Editing a minibinder against a PaaI family thioesterase

The surface that the binder covers on this PaaI family thioesterase consists of loops and an adjoining stretch of beta strand. It offers exposed leucine, proline and aromatic side chains, backbone groups available for hydrogen bonding, and some charged residues. The binder is a 65-residue miniprotein that meets this surface with two helices and a terminal loop.

Target sequence: MHTPALHPGHAPVPGTDVPEGFEPMQGSGFVPSIGAIYVNRQRRSMGARIAQSHLNPLGFAHGGMLATLIDTSFGMAIKLTTQTEVPPVTVCLNVEYLSPAYPGSWVESTVEIQKIGARLANASCVLKDGERLIAKGNAIFVAAAGAPTSKPDNQ

Starting binder sequence: SEELEAFKREEKRPLLEYMQERLKAVREKAGDNGTANQKYIIRELEAAIAEAKRQLASGKITFTQ

Co-folded model of the target and the binder:
């Protein structure tokens, strides 16, 4: 199988490191300070290209950086599902680090929401580079005040 | 799970090789008078490499960060 021609308007650009469907995450504060983070809202996914600023002394992605990506992914997915503007508050975050993410790797998350209750939400996440499993996360969140409700239709 | 343990074992050898190449590169750049940060990186790499070798030789692979 040879590489098929790209669709018009999707030509690969040298130095373009972001897969189709990912857009720069907007925001301020801690998360943008770790470097460029990208969001694919349709897939409930976030991603980052591992750069020199992400590395531990051994030369691969720092566990804290990956944990930040995972935690932010949970927040994004919960906000999308509950259609609220208030970010959820993390109560418990558990991360298992399975493989190193080396410089140049594109690491992207996939979130599965297990449950959203009135007060607590439970979710899981995997980080992958292609099919290579980098890390797995599980978390419990406090649902923000004003959790989505169906407003009664007075009609 | 068994799949999780299998992934850890399969990643240990390439990680060892990567750390060895990185140690070589950092030592060459540092020379005899490396900076405090280079010396720190060298110590961390040496310790991690020794542990990875021990695990591969024993066949007992553990998840470590």
């Amino acid at each position: 199988m040879h590489t098929p021609a790209l669709h018009p308007g999707h030509a690969p650009v040298p130095g373009t490191d972001v897969p189709e469907g990912f857009e720069p995450m907007q925001g301020s504060g801690f998360v943008p300070s770790i470097g460029a983070i990208y969001v694919n809202r349709q897939r409930r996914s976030m991603g980052a290209r591992i750069a020199q600023s992400h590395l531990n002394p051994l030369g691969f992605a720092h566990g804290g950086m990956l944990a930040t990506l995972i935690d932010t992914s949970f927040g994004m997915a919960i906000k999308l599902t509950t259609q609220t503007e208030v970010p959820p508050v993390t109560v418990c975050l558990n991360v298992e680090y399975l493989s190193p993410a080396y410089p140049g790797s594109w690491v992207e998350s996939t979130v599965e929401i297990q449950k959203i209750g009135a007060r607590l939400a439970n979710a899981s996440c995997v980080l992958k580079d292609g099919e290579r499993l980098i890390a797995k996360g599980n978390a419990i969140f406090v649902a923000a005040a004003g959790a989505p409700t169906s407003k009664p239709d007075n009609q | 799970s068994e799949e999780l343990e299998a992934f850890k074992r399969e990643e240990k050898r390439p990680l060892l090789e990567y750390m060895q190449e990185r140690l070589k590169a950092v030592r060459e750049k540092a020379g005899d008078n490396g900076t405090a940060n280079q010396k720190y990186i060298i110590r961390e790499l040496e310790a991690a490499i020794a542990e990875a070798k021990r695990q591969l030789a024993s066949g007992k692979i553990t998840f470590t960060q």

All structures and outcomes here are computed rather than measured, with each effect resting on how a predicted interface is rated.

At the start, the binder's first helix runs across the site. Its Leu4 and Glu11 meet the target strand at Leu98 and Ser99, while its Leu15, Tyr18, Met19 and Arg22 lie along the target loops. The second helix covers target Pro57 and Leu58, and the binder's tail returns to the strand. Each trial edits the current lead, meaning the best design so far, and is compared with it.

Trial 1. The edit E28A shortens binder Glu28, a first-helix residue with no stable contact to the target. With alanine there, the binder is predicted to bind about as before. Ala28 makes no stable contact either, and although binder Phe7 now rests against target Leu133, this brings no clear benefit. Position 28 probably lies too far from the interface for its charge to matter much. The starting design remains the current lead.

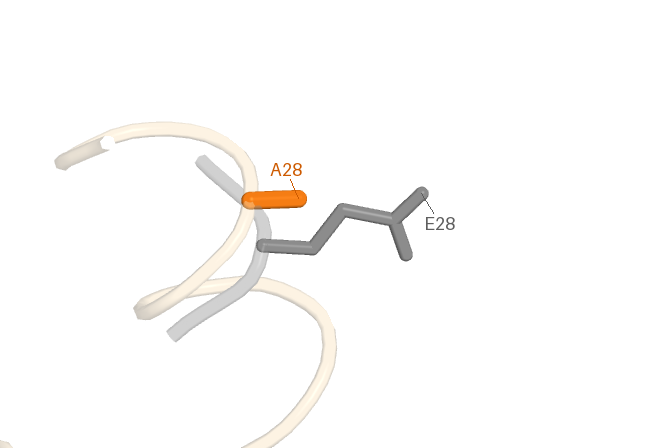
The E28A site, with no target residue near enough to draw; close-ups show the old side chain in gray, the new one in orange and any target residues in blue. The close-ups each come from a single predicted structure, whose polar contacts are dashed; the discussion ignores those that don't recur across predictions.

Trial 2. The edit L4I replaces binder Leu4, which lies against target Leu98 near the start of the first helix, with its isomer. Introducing isoleucine lowers the predicted affinity, and the edit is dropped. The variant cannot be placed reliably on the target, so there are no new contacts to read. Isoleucine branches next to the backbone and favors helices less than leucine does, which may unsettle this end of the helix.

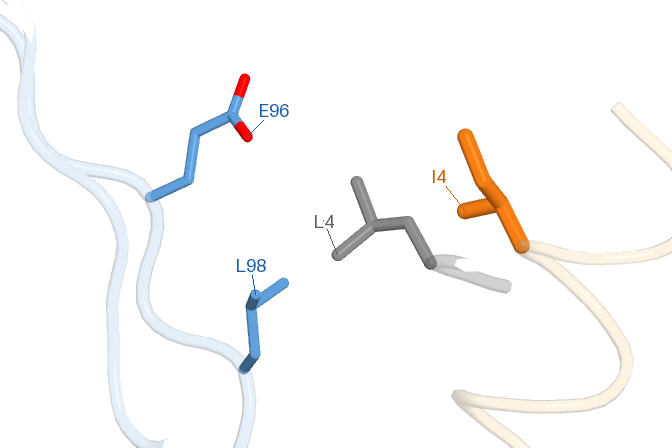
The L4I edit beside target Glu96 and Leu98.

Trial 3. The edit Y40I removes the aromatic ring of binder Tyr40, which sits in the second helix against target Pro57. Swapped into the current lead, it impairs modelled binding and is not kept. No dependable bound arrangement emerges. Aromatic faces often stack well on proline rings, and a shorter, branched isoleucine is plausibly a poor substitute for that flat surface.

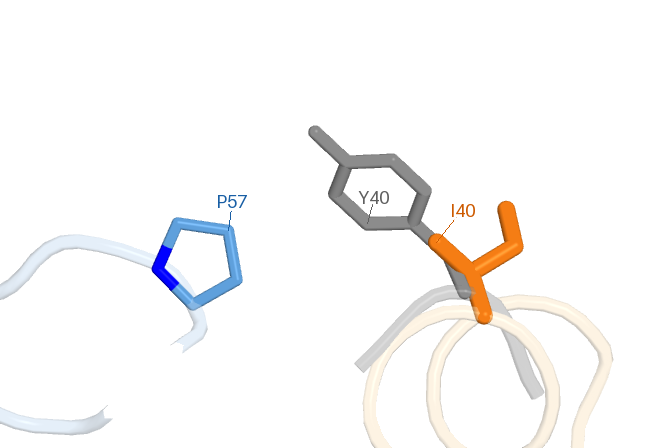
The Y40I edit with target Pro57.

Trial 4. The edit N37E puts a negative charge in place of binder Asn37, a second-helix residue without a consistent target partner. The predicted affinity roughly equals that of the current lead, which stays unchanged. Glu37 finds no consistent partner either, suggesting that the new charge mostly faces solvent.

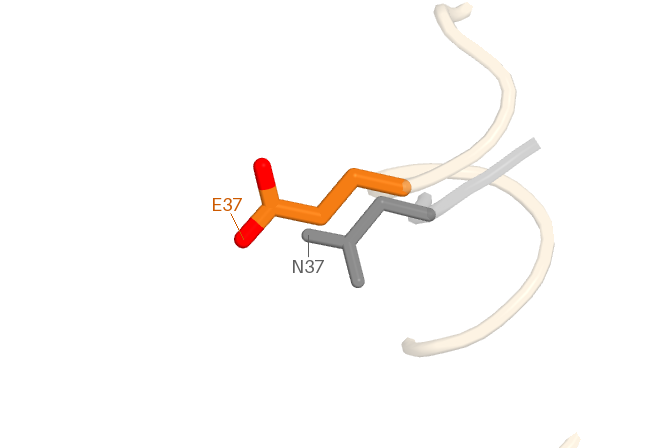
The N37E site, with no target residue close enough to appear.

Trial 5. The edit E44D trims one methylene group from binder Glu44, another second-helix residue that leans on target Pro57. Carrying aspartate, the binder is expected to bind less readily, so Glu44 stays. The variant's position on the target is uncertain. Since the charge is preserved, the likelier causes are a shorter reach toward the proline and aspartate's weaker preference for helices. Even a charged side chain can contribute packing through its carbon atoms.

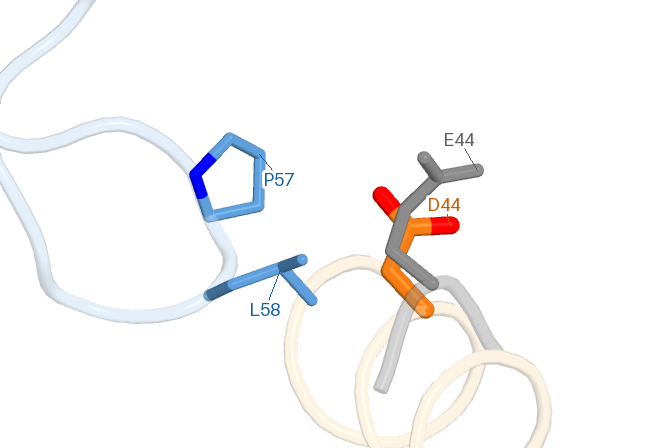
The E44D edit near target Pro57 and Leu58.

Trial 6. The edit L4K exchanges binder Leu4, the first-helix neighbor of target Leu98, for a long, positively charged side chain. Introducing lysine reduces the computed affinity, and the current lead is retained. The prediction does not settle on a trustworthy complex. Lysine is generally comfortable in helices, so its charge may be what suits this spot poorly, though no contacts are available to confirm that.

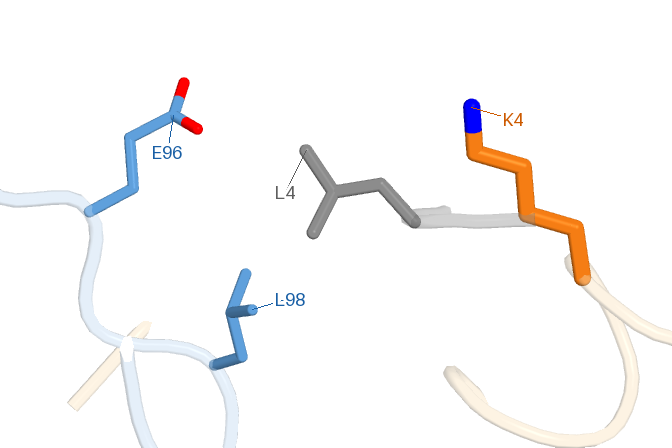
The L4K variant laid onto the earlier design's pose, with target Glu96 and Leu98.

Trial 7. The edit E11A cuts back binder Glu11, which reaches from the first helix to touch target Ser99 and form a salt bridge with target Arg132. In the current lead, this edit weakens predicted binding and is set aside. The binder no longer has a well-defined placement. An alanine side chain can neither pair with a charge nor make a hydrogen bond, so the result suggests that this position benefits from a polar group able to reach the target.

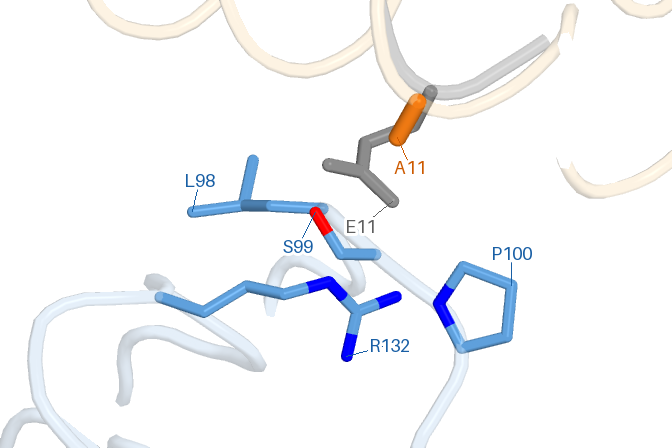
The E11A variant overlaid on the earlier pose, with target Leu98, Ser99, Pro100 and Arg132.

Trial 8. The edit A48F places a large ring at binder Ala48, whose methyl group meets target Leu58 from the second helix. The predicted affinity trails that of the current lead by a wide margin, and alanine is kept. No reliable complex is obtained. Binder Met19 and Leu45 also gather around Leu58, so phenylalanine probably crowds the space that the target leucine needs.

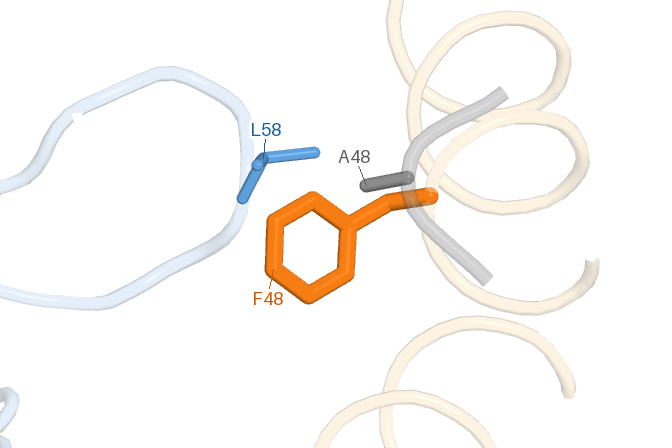
The A48F edit next to target Leu58.

Trial 9. The edit L4E makes binder Leu4, still resting on target Leu98, an acidic residue. With glutamate there, the binder is predicted to bind more readily, and this variant becomes the current lead. Glu4 itself has no stable target contact, while binder Thr64 in the tail now meets target Pro100. These contacts do not clearly explain the gain. Taken together, the edits at position 4 suggest that hydrophobic packing is dispensable there, and that a helix-compatible negative residue suits it better than a positive or beta-branched one.

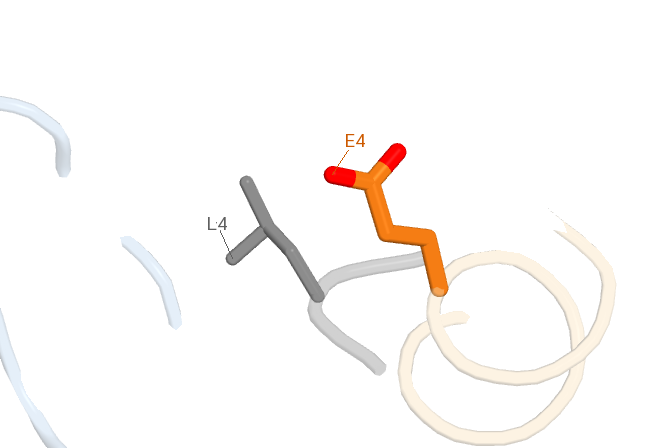
The L4E site with the old binder laid onto the new pose and no target residue near enough to draw.

Trial 10. The edit E21R reverses the charge of binder Glu21, a first-helix residue with no lasting target contact. Introducing arginine sharply lowers the predicted affinity, so the edit is discarded. Arg21 gains no lasting contact, but elsewhere binder Phe7, Glu11 and Thr64 lose their packing against target Leu98, Ser99 and Pro100, respectively. The reversal may shift how the whole binder sits, although the local contacts do not show why. A residue without a target partner is not necessarily free to change.

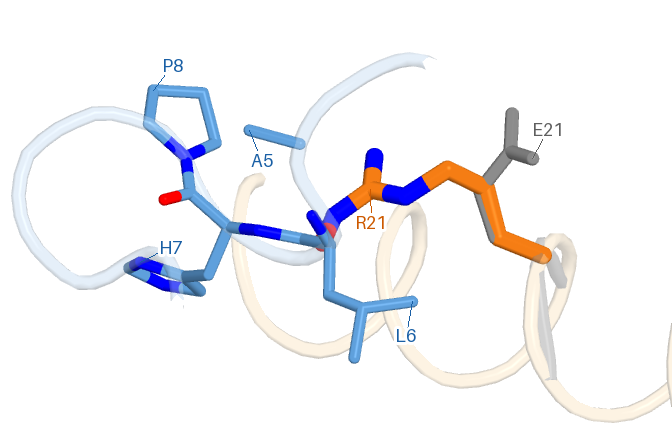
The E21R edit with the old binder laid onto the new pose, showing target Ala5, Leu6, His7 and Pro8.

Trial 11. The edit K29L substitutes a hydrophobic residue for binder Lys29, which only grazes target Met1 from the first helix. Swapped into the current lead, it severely impairs modelled binding and is not carried forward. The variant has no convincing docked position. So faint an original contact cannot readily explain the loss; an effect on the binder's own fold is one possibility.

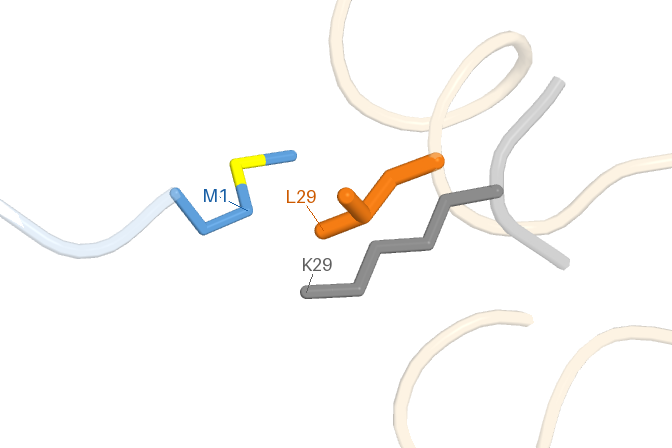
The K29L variant overlaid on the earlier pose, with target Met1.

Trial 12. The edits E11R, M19N and A48I arrive together. Binder Glu11 touches and hydrogen bonds to target Ser99 and pairs with target Arg132, while binder Met19 and Ala48 flank target Leu58 from different helices. The computed affinity of the combination falls far below that of the current lead, and none of the edits is kept. The bound arrangement is unresolved. Arg11 could repel target Arg132, Asn19 could weaken the hydrophobic cover of Leu58, and Ile48 could crowd it, but their effects cannot be separated.

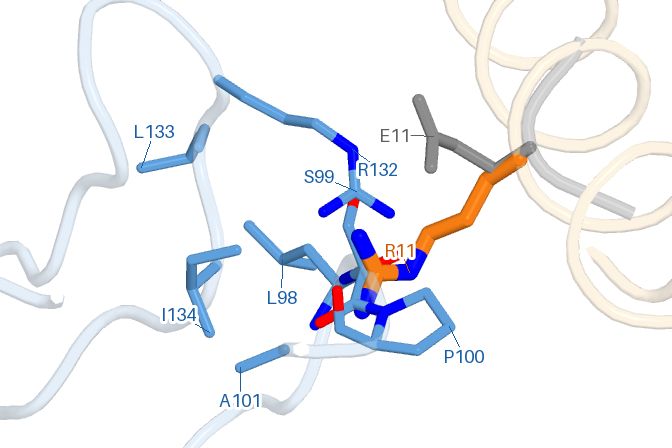
The E11R edit laid onto the earlier pose, with target residues including Leu98, Ser99, Arg132 and Leu133.

Trial 13. The edit F7Y adds a hydroxyl to binder Phe7, whose ring lies on target Leu98 from the first helix. Bearing tyrosine, the binder is expected to bind more readily, so F7Y joins L4E in the current lead. Tyr7 keeps the Leu98 contact, also touches target Ser99 and Leu133, and hydrogen bonds to the Leu133 backbone. Nearby, binder Lys8 meets Leu98, and binder Glu4 forms a salt bridge with target Lys136 while approaching the like-charged target Glu96. Binder Arg22 loses its hydrogen bond to the target Pro57 backbone, and binder Thr64 leaves target Pro100. The gain plausibly comes from adding a polar anchor while preserving the ring's packing.

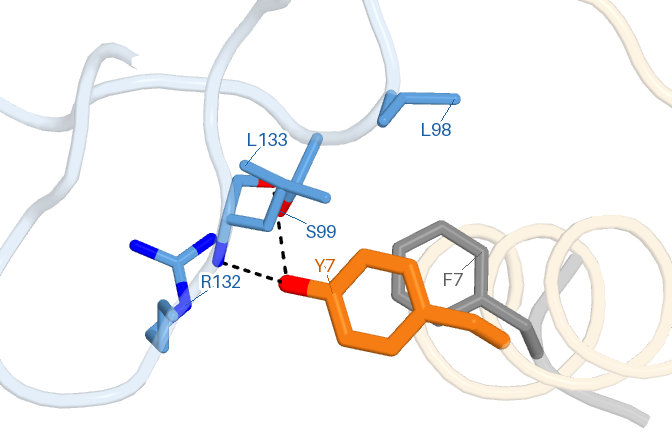
The F7Y edit among target Leu98, Ser99, Arg132 and Leu133.

Trial 14. The edits Y7E, T64V and Q65L alter the first helix and the tail. Binder Tyr7 engages target Leu98, Ser99 and Leu133, binder Thr64 just brushes target Phe60, and binder Gln65 shares a backbone-to-backbone hydrogen bond with target Gly63. Introducing the set greatly lowers the predicted affinity, leaving the current lead in place. The variant cannot be positioned with any certainty. Losing the tyrosine's ring and hydroxyl is a reasonable suspect, but the more hydrophobic tail may also contribute.

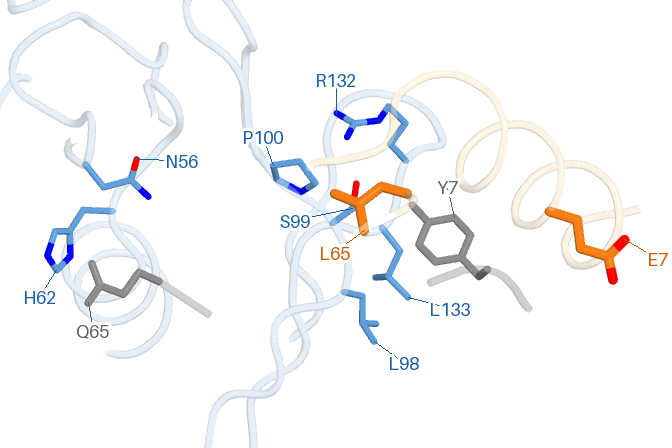
The Q65L and Y7E edits laid onto the earlier pose, with target residues including Asn56, His62, Leu98 and Leu133.

Trial 15. The edits Y7E, P14E and L15A all fall in the first helix. Binder Tyr7 holds the strand contacts just described, binder Pro14 lightly touches target Tyr102, and binder Leu15 lies against target Phe60 and Pro100. Swapped into the current lead, the trio impairs predicted binding and is dropped. Glu7 has no stable contact, binder Lys8 leaves target Leu98, and binder Glu4 parts from target Lys136 and Glu96. Meanwhile, Glu14 forms a salt bridge with target Arg132. Ala15 still touches Phe60 and makes a backbone hydrogen bond to Tyr102, and binder Tyr18 and Met19 now reach Phe60 too. These additions seem insufficient to offset the lost packing, although no single edit can be blamed.

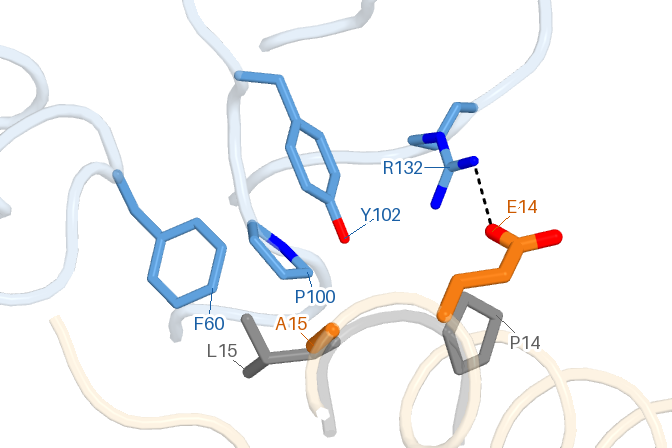
The L15A and P14E edits with target Phe60, Pro100, Tyr102 and Arg132.

Trial 16. The edits E11N, P14E and Q38E span both helices. Binder Glu11 engages target Ser99 and Arg132, binder Pro14 skims target Tyr102, and binder Gln38 in the second helix has no regular partner. The predicted affinity of this combination exceeds that of the current lead, and all three edits are adopted. Asn11 stays against Ser99 and hydrogen bonds to Arg132 and the target Leu98 backbone, while Glu14 takes over the salt bridge to Arg132. Glu38 makes no stable contact. Binder Glu4 now touches Leu98, and binder Tyr7 loses its packing on Ser99. Positions 11 and 14 may be sharing the polar work, and removing proline may regularize the helix, but the credit belongs to the set.

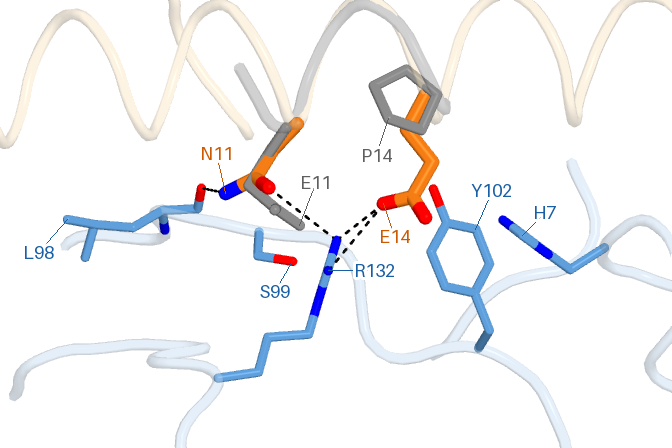
The E11N and P14E edits with the old binder laid onto the new pose, showing target His7, Leu98, Ser99, Tyr102 and Arg132.

The best design overall comes from trial 16. It carries L4E, F7Y, E11N, P14E and Q38E, and is predicted to bind far better than the starting design.

Final binder sequence: SEEEEAYKRENKRELLEYMQERLKAVREKAGDNGTANEKYIIRELEAAIAEAKRQLASGKITFTQ

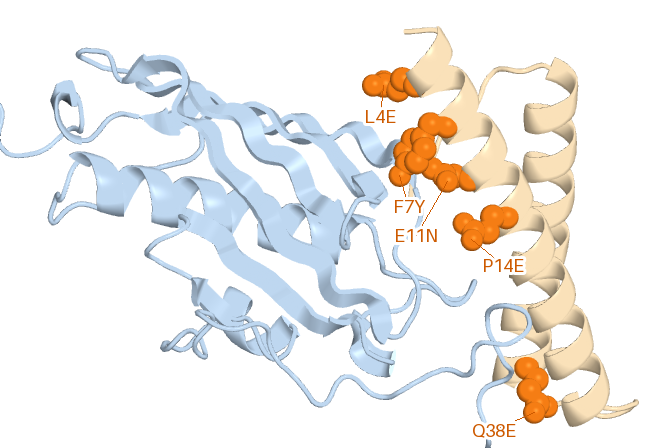
The whole final complex, with the target in pale blue, the binder in pale orange and the side chains that differ from the start as orange spheres.

Over the target's loops, the predictions favor closely fitted packing. Binder Met19, Leu45 and a small Ala48 surround target Leu58, while aromatic Tyr40 and long Glu44 cover target Pro57. Binder Leu15 rests on target Phe60 and Pro100, and binder Tyr18 and Arg22 hydrogen bond to the target backbone at Gly59 and Leu58. In the tail, binder Phe63 spans target Tyr97 through Pro100. Of these binder positions, only 40, 44 and 48 are tested individually.

Along the strands, the predictions favor side chains that combine packing with polar bonds. That means tyrosine at binder position 7 to reach the target Leu133 backbone, glutamate at 4 near target Lys136 and, on the evidence of a combined trial, asparagine at 11 with glutamate at 14 around target Arg132. They disfavor isoleucine or lysine at 4, alanine at 11, isoleucine at 40, aspartate at 44 and a bulky ring at 48. They also strongly disfavor arginine at 21 and leucine at 29, even though those binder positions have little direct contact with the target.